A tryptophan on a strand is the most distinctive feature of this site: a broad aromatic surface with charged, polar and greasy neighbours around it. It belongs to a DUF3630 domain-containing protein from an Oceanospirillaceae bacterium, and the binder facing it is a 68-residue minibinder. Every structure and every effect on binding described here is a model's reasonable guess, not a measurement, and whether any of these designs really binds is unknown.

Target sequence: MSHFLSTSVMSQPDIEIYVKGPTAEQIQEWLVSRFDSLTVTSQGKQRCHFLASWQGMEFEVIVLLRVQDGFTSIWFNHSQLPWSDDKSCAQQALLEIESAALQIRCVASGWQEGDAPDQWLHLDKDGEQLISWPQ
Starting binder sequence: MAKQKLFVVEGSDTIRIEIEVEDENGDGRAYPFNLPKEEAEAILARARELGSTDNEVAEAALSLLLSR

The tryptophan is the target's Trp75. Around it lie the target's Glu16, Ile62, Leu64 and Ser73, with the basic residues Lys45, Arg47 and Arg66 further along the site. The starting binder, which is the first baseline, meets this surface with three strands. In the model, its Val9 and Arg16 pack on Trp75, Asn34 hydrogen-bonds to Trp75 and Glu16, and Arg16 also forms a salt bridge with Glu16. Its Glu20 pairs with Arg47.

The first variant is p.Phe7Ala + p.Arg29Gln + p.Asn34Gln, with one change on strand 1 and two on strand 3. Predicted binding is reduced, so the baseline stays. In the baseline, Phe7 packs on the target's Arg47, Arg29 packs on Arg66 and reaches the backbone of Val67, and Asn34 bonds to Glu16 and Trp75. The model no longer places this variant with confidence, so there are no new contacts to compare. Alanine probably offers too little surface to replace phenylalanine, but the three effects cannot be separated.

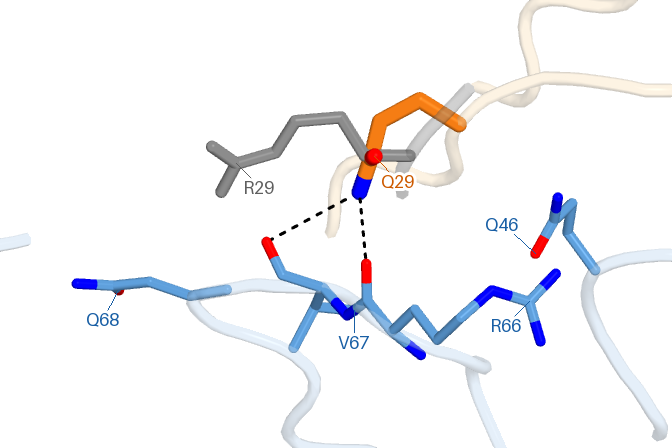
Close-up of p.Arg29Gln near the target's Gln46, Arg66, Val67 and Gln68, with the old side chain gray, the new one orange and the target's residues blue. In every panel, a dashed line is a polar contact in that particular model; the text counts only contacts that most of the models share.

The variant p.Glu10Phe + p.Gly28Asp + p.Arg29Lys touches strands 1 and 3. Predicted binding is reduced, and the baseline is kept. Position 10 holds its backbone hydrogen bond to the target's Asn77 with either side chain. Asp28 gives up Gly28's backbone bond to Arg66 and turns to Lys45, while Lys29 loses the steady contacts Arg29 had. Lysine keeps the positive charge, so charge alone probably does not explain what arginine does here.

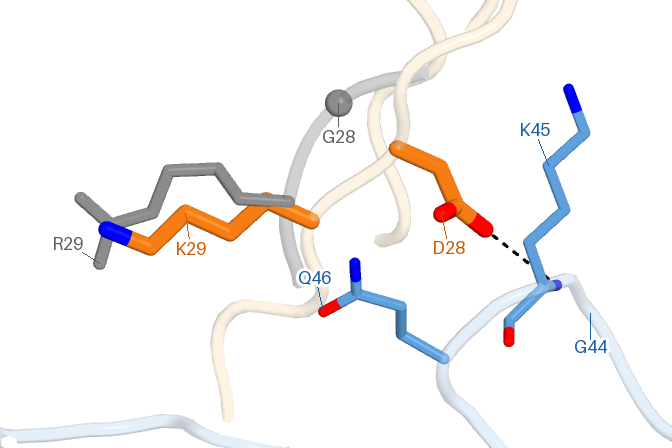
Close-up of p.Gly28Asp and p.Arg29Lys near the target's Gly44, Lys45 and Gln46, with the old binder laid onto the new pose.

Position 12 sits in the loop between strands 1 and 2, and the variant there is p.Ser12Gln. Predicted binding is improved, and the change is carried into the new baseline. Ser12 only grazes the target's own Gln12. The binder's new Gln12 packs on the target's Pro13 and hydrogen-bonds to both the side chain and the backbone of Asn77. The likely reason is reach: glutamine is longer than serine and still polar.

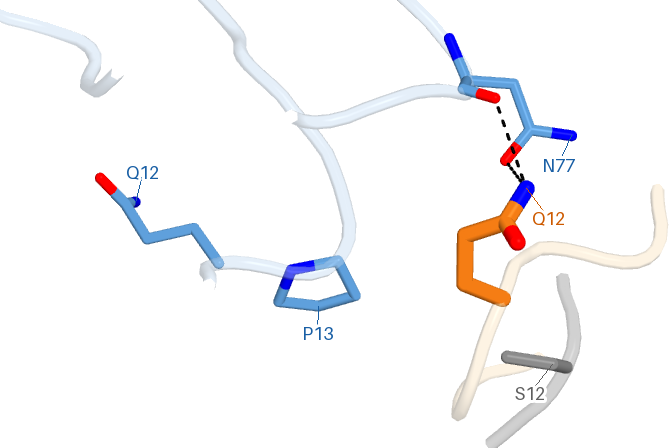
Close-up of p.Ser12Gln near the target's Gln12, Pro13 and Asn77.

Next comes p.Val9Thr + p.Gly28Ile + p.Ala30Gly, on strands 1 and 3. The trio is predicted to stabilize the complex, and all three changes join the baseline. Thr9 packs on the target's Ile62 and Trp75 just as Val9 did. Ile28 trades a backbone bond to Arg66 for packing on Gln46, and Gly30 keeps its backbone pairing with Arg66 but loses packing on Leu64. Elsewhere, Arg16 gains a hydrogen bond to Ser73 and Glu18 a salt bridge with Arg47, while Gln12 loses its bond to the Asn77 backbone. These mixed shifts do not show which change matters most.

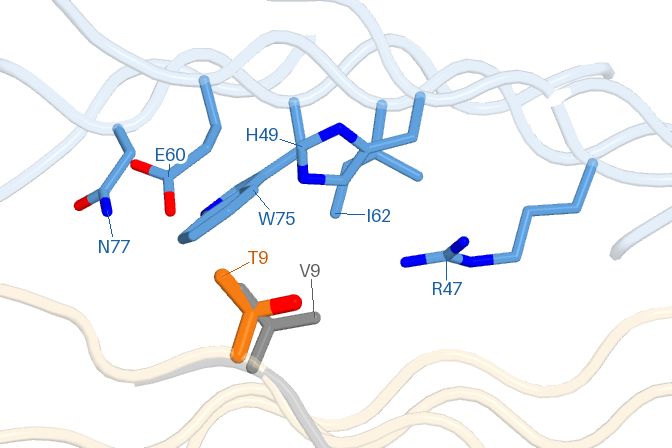
Close-up of p.Val9Thr near the target's Arg47, His49, Glu60, Ile62, Trp75 and Asn77.

The variant p.Gly11Glu + p.Glu20Pro + p.Glu22Lys alters the loop after strand 1 and two positions on strand 2. It is predicted to destabilize the complex strongly, and the baseline stands. None of the three original residues has a strong contact: Gly11 brushes Asn77, Glu20 brushes Gln46, Arg47 and Leu64, and Glu22 has no steady partner. The model has no trustworthy placement for the variant. Proline fits poorly in a strand, which may contribute, but the contacts do not settle the cause.

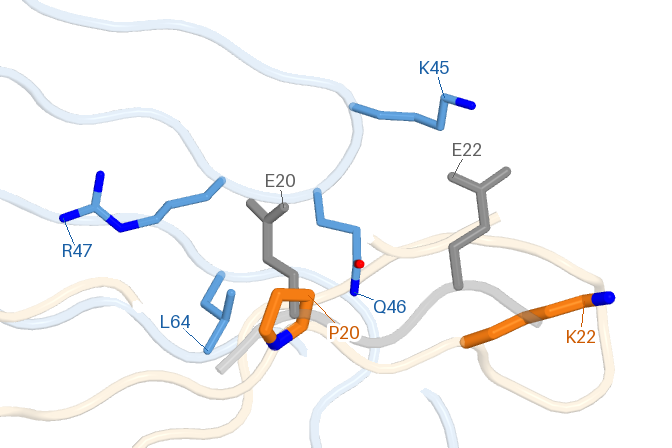
Close-up of p.Glu22Lys and p.Glu20Pro near the target's Lys45, Gln46, Arg47 and Leu64, with the variant laid onto the earlier design's pose.

Two strand 2 acids change in p.Glu18Asp + p.Glu20Gln. Predicted binding is essentially unchanged, and neither change is adopted. Asp18 keeps the salt bridge with the target's Arg47 and the packing on Leu64, but loses Ile62. Gln20 gains packing and a hydrogen bond at Gln46, while Arg29 loses its bond to the Val67 backbone. Retaining the negative charge at position 18 may be what keeps this variant level.

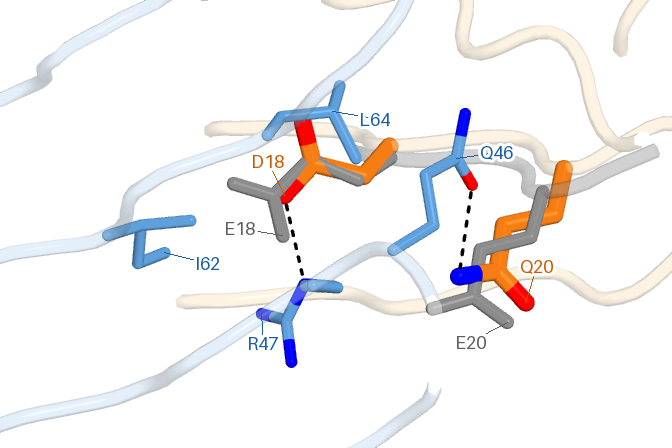
Close-up of p.Glu18Asp and p.Glu20Gln near the target's Gln46, Arg47, Ile62 and Leu64.

The variant p.Glu20Gln + p.Ser63Asp pairs the same strand 2 change with one on helix 2. Predicted binding again stays about level, and the baseline is retained. Gln20 bonds to and packs on the target's Gln46, as before. Position 63 has no steady target contact with serine or aspartate, so little direct effect is expected from it. Arg29 swaps its bond to the Val67 backbone for one to Gln68, and Asn34 loses its bond to Trp75.

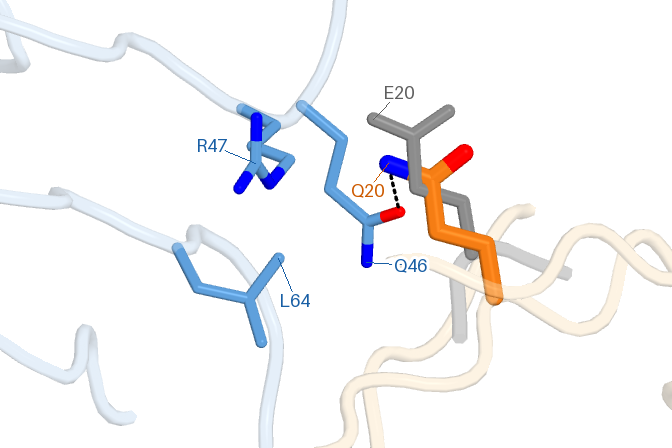
Close-up of p.Glu20Gln near the target's Gln46, Arg47 and Leu64.

At the end of strand 1 and the start of the loop, the variant is p.Glu10Pro + p.Gly11Tyr. Predicted binding is strongly reduced, and both changes are dropped. Tyr11 actually makes more contact than Gly11, packing on the target's Pro13, Asp14, Trp75, Asn77 and His78. Pro10, however, loses the backbone hydrogen bond to Asn77 and merely grazes that residue. Proline's limited capacity for backbone hydrogen bonding is a plausible reason, though Tyr11 could also be at fault.

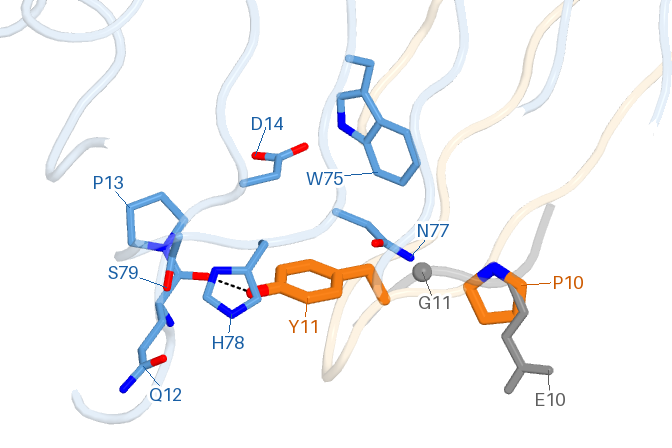
Close-up of p.Gly11Tyr and p.Glu10Pro near the target's Gln12, Pro13, Asp14, Trp75, Asn77, His78 and Ser79.

The variant p.Gln4Val + p.Glu20Gln places one change early on strand 1 and one on strand 2. Its predicted binding is no different to speak of, so the baseline remains. Position 4 has no steady target contact before or after. Gln20 packs on the target's Gln46, while Arg29 loses the Val67 backbone and Asn34 loses its bond to Trp75. Small gains and losses may simply offset one another.

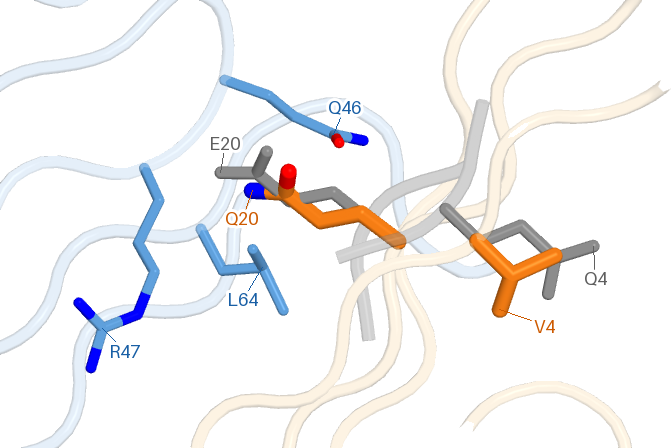
Close-up of p.Glu20Gln and p.Gln4Val near the target's Gln46, Arg47 and Leu64.

Taken alone, p.Glu18Asp on strand 2 leaves predicted binding unchanged, and glutamate is kept. Asp18 still forms the salt bridge with the target's Arg47 and packs on Arg47 and Leu64, though it gives up Ile62. Since both side chains are acidic, the shared charge probably accounts for the even result.

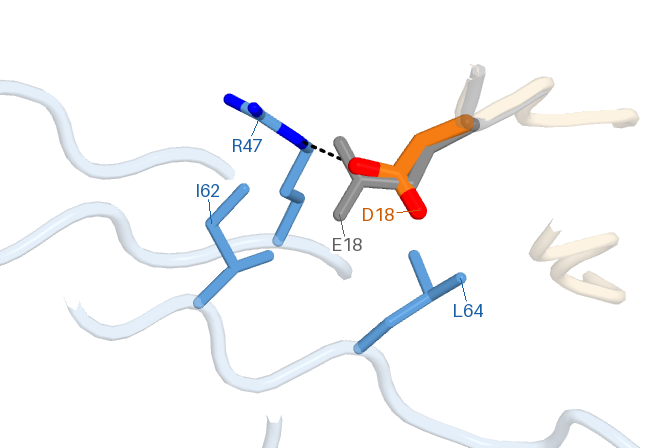
Close-up of p.Glu18Asp near the target's Arg47, Ile62 and Leu64.

The variant p.Thr14Ile lies at the start of strand 2, at the margin of the interface. Predicted binding holds steady, and threonine stays. Thr14 grazes the target's Asp14, and Ile14 grazes Asp14 and Trp75. Asn34 loses its hydrogen bond to Trp75. With so little contact at position 14, a small effect is unsurprising.

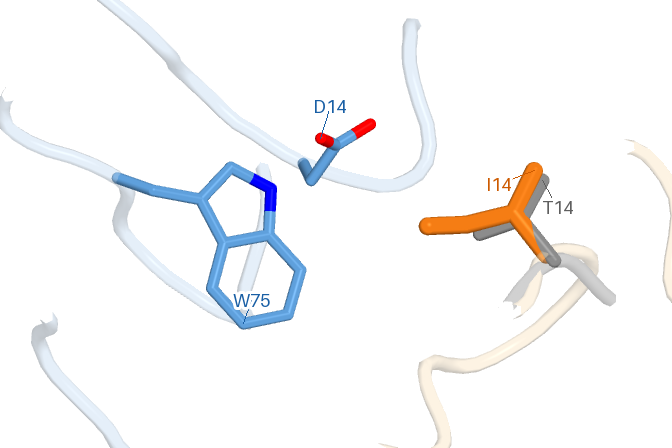
Close-up of p.Thr14Ile near the target's Asp14 and Trp75.

Position 18 changes by itself again in p.Glu18Phe. This variant is predicted to destabilize the complex strongly, and the baseline is unaltered. Glu18 pairs with the target's Arg47 and packs on Ile62 and Leu64. With phenylalanine, the model loses any reliable placement. Phenylalanine could suit the greasy neighbours but cannot form the salt bridge, which is the likely problem.

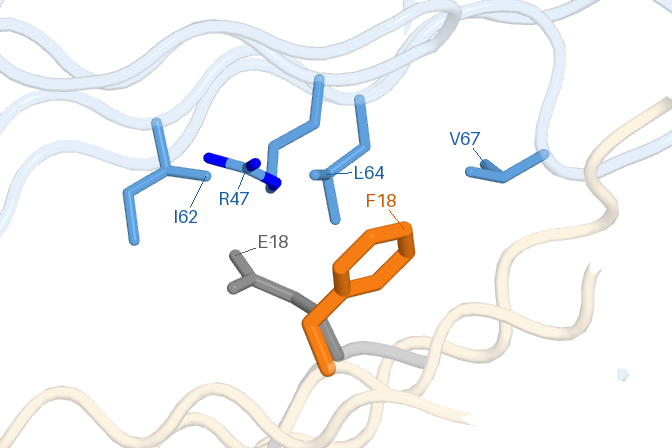
Close-up of p.Glu18Phe near the target's Arg47, Ile62, Leu64 and Val67.

The variant p.Arg16Leu + p.Ile28Arg + p.Arg29Trp spans strands 2 and 3. Predicted binding is strongly reduced, and none of it is kept. Arg16 pairs with the target's Glu16, bonds to Ser73 and packs on Trp75; Ile28 packs on Gln46; Arg29 bonds to the Val67 backbone. No dependable new contacts can be read. Leucine cannot replace arginine's charge opposite Glu16, a probable but unisolated cost.

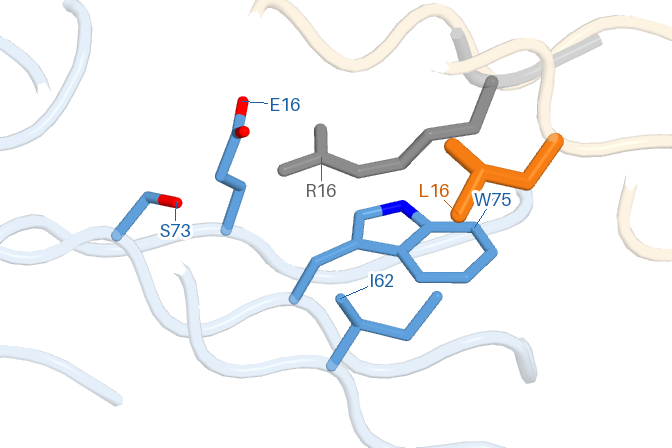
Close-up of p.Arg16Leu near the target's Glu16, Ile62, Ser73 and Trp75.

With p.Phe7Gln + p.Glu10Asn + p.Glu18Ser, strand 1 changes twice and strand 2 once. The complex is predicted to be strongly destabilized, and the baseline persists. The starting contacts are Phe7 on the target's Arg47, the backbone of Glu10 to Asn77, and Glu18 with Arg47, Ile62 and Leu64. The variant's own placement is too uncertain to interpret. Serine is uncharged and cannot keep the salt bridge to Arg47, which may be part of the loss.

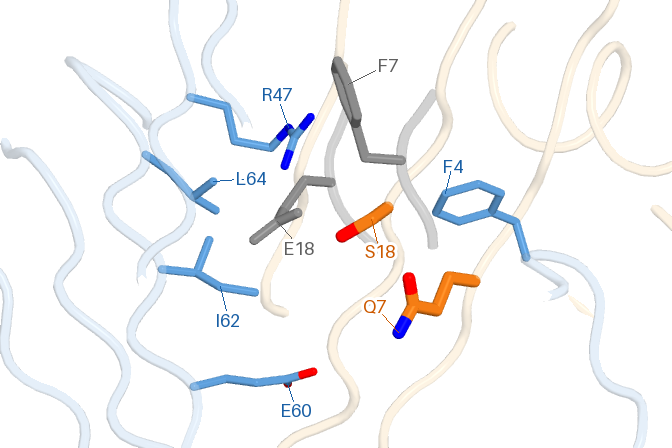
Close-up of p.Glu18Ser and p.Phe7Gln near the target's Phe4, Arg47, Glu60, Ile62 and Leu64.

The variant p.Arg16Phe + p.Glu20Trp + p.Asn34Thr again covers strands 2 and 3. Predicted binding falls sharply, and the changes are discarded. Arg16 and Asn34 both engage the target's Glu16 and Trp75, whereas Glu20 only skims its neighbours. The model cannot settle the variant on the site. Phenylalanine is aromatic, like Trp75, but carries no charge for Glu16; that may matter, although three changes are mixed here.

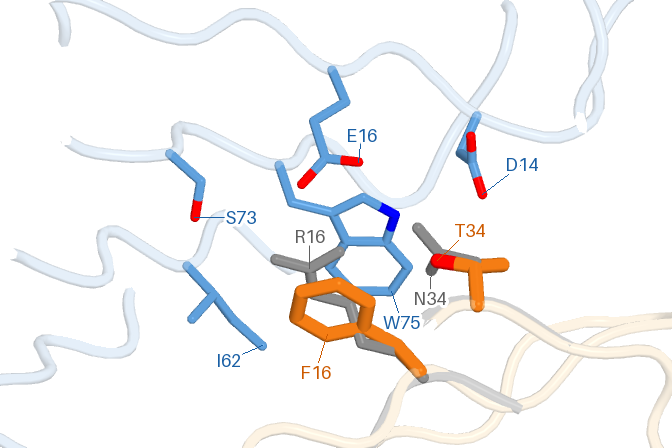
Close-up of p.Arg16Phe and p.Asn34Thr near the target's Asp14, Glu16, Ile62, Ser73 and Trp75, with the variant laid onto the earlier design's pose.

Neighbouring strands 2 and 3 each take one change in p.Glu20Leu + p.Ile28Glu. Predicted binding is improved, and both changes enter the baseline. Leu20 packs on the target's Gln46 and Leu64, where Glu20 only brushed past. Glu28 replaces Ile28's packing on Gln46 with salt bridges to Lys45 and Arg66. Opposite charges plausibly help at position 28, but the pair is not separated.

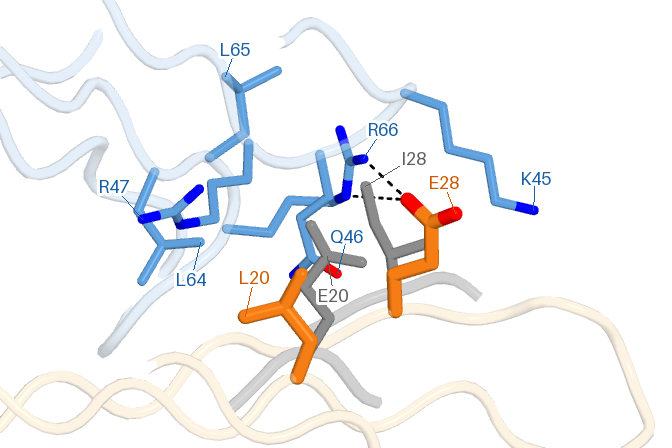
Close-up of p.Ile28Glu and p.Glu20Leu near the target's Lys45, Gln46, Arg47, Leu64, Leu65 and Arg66.

The variant p.Thr9Gly + p.Arg16Tyr changes two residues that both pack on Trp75. Predicted binding is strongly reduced, and the baseline holds. Thr9 also packs on the target's Ile62, while Arg16 adds its salt bridge to Glu16 and its bond to Ser73. The variant has no reliable placement. Glycine has no side chain to cover Ile62 and Trp75, a likely cost, though Tyr16 may be equally to blame.

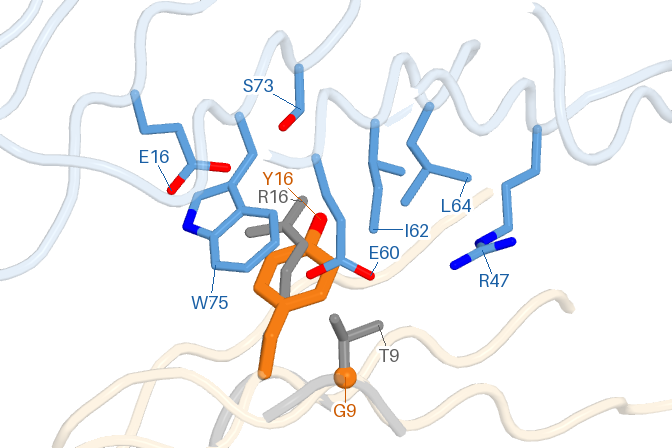
Close-up of p.Arg16Tyr and p.Thr9Gly near the target's Glu16, Arg47, Glu60, Ile62, Leu64, Ser73 and Trp75, with the variant laid onto the earlier design's pose.

The best design is therefore the baseline carrying Thr9, Gln12, Leu20, Glu28 and Gly30, and its predicted binding is far better than the starting binder's.

Final binder sequence: MAKQKLFVTEGQDTIRIEILVEDENGDERGYPFNLPKEEAEAILARARELGSTDNEVAEAALSLLLSR

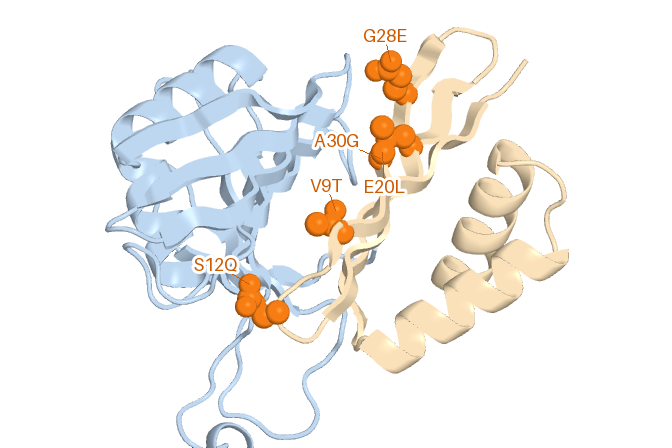
The whole final complex, with the target pale blue, the binder pale orange and the side chains that differ from the start as orange spheres.

For this target, the predictions favor a binder that matches charge at a few fixed points and covers the greasy patches between them. Position 18 needs an acid for Arg47: aspartate does as well as glutamate, while phenylalanine alone fails. Position 12 favors a long polar side chain that reaches Asn77. Arginine at 16 serves Glu16, Ser73 and Trp75 together, and every variant replacing it fares far worse, though always alongside other changes. Glutamate at 28 suits Lys45 and Arg66, and leucine at 20 suits Leu64, but these two arrive together.

The evidence is softer elsewhere. Phe7, Arg29 and Asn34 are best kept, since variants that change them all lose, never in isolation. Threonine at 9 and glycine at 30 are compatible with better predicted binding, but their separate effects are unknown. At position 10 the backbone bond to Asn77 is the contact to protect. Avoid proline at 10 or 20, and be wary of filling Gly11, although no variant tests these alone. Positions 4, 14 and 63 make little or no contact and seem to offer little to gain.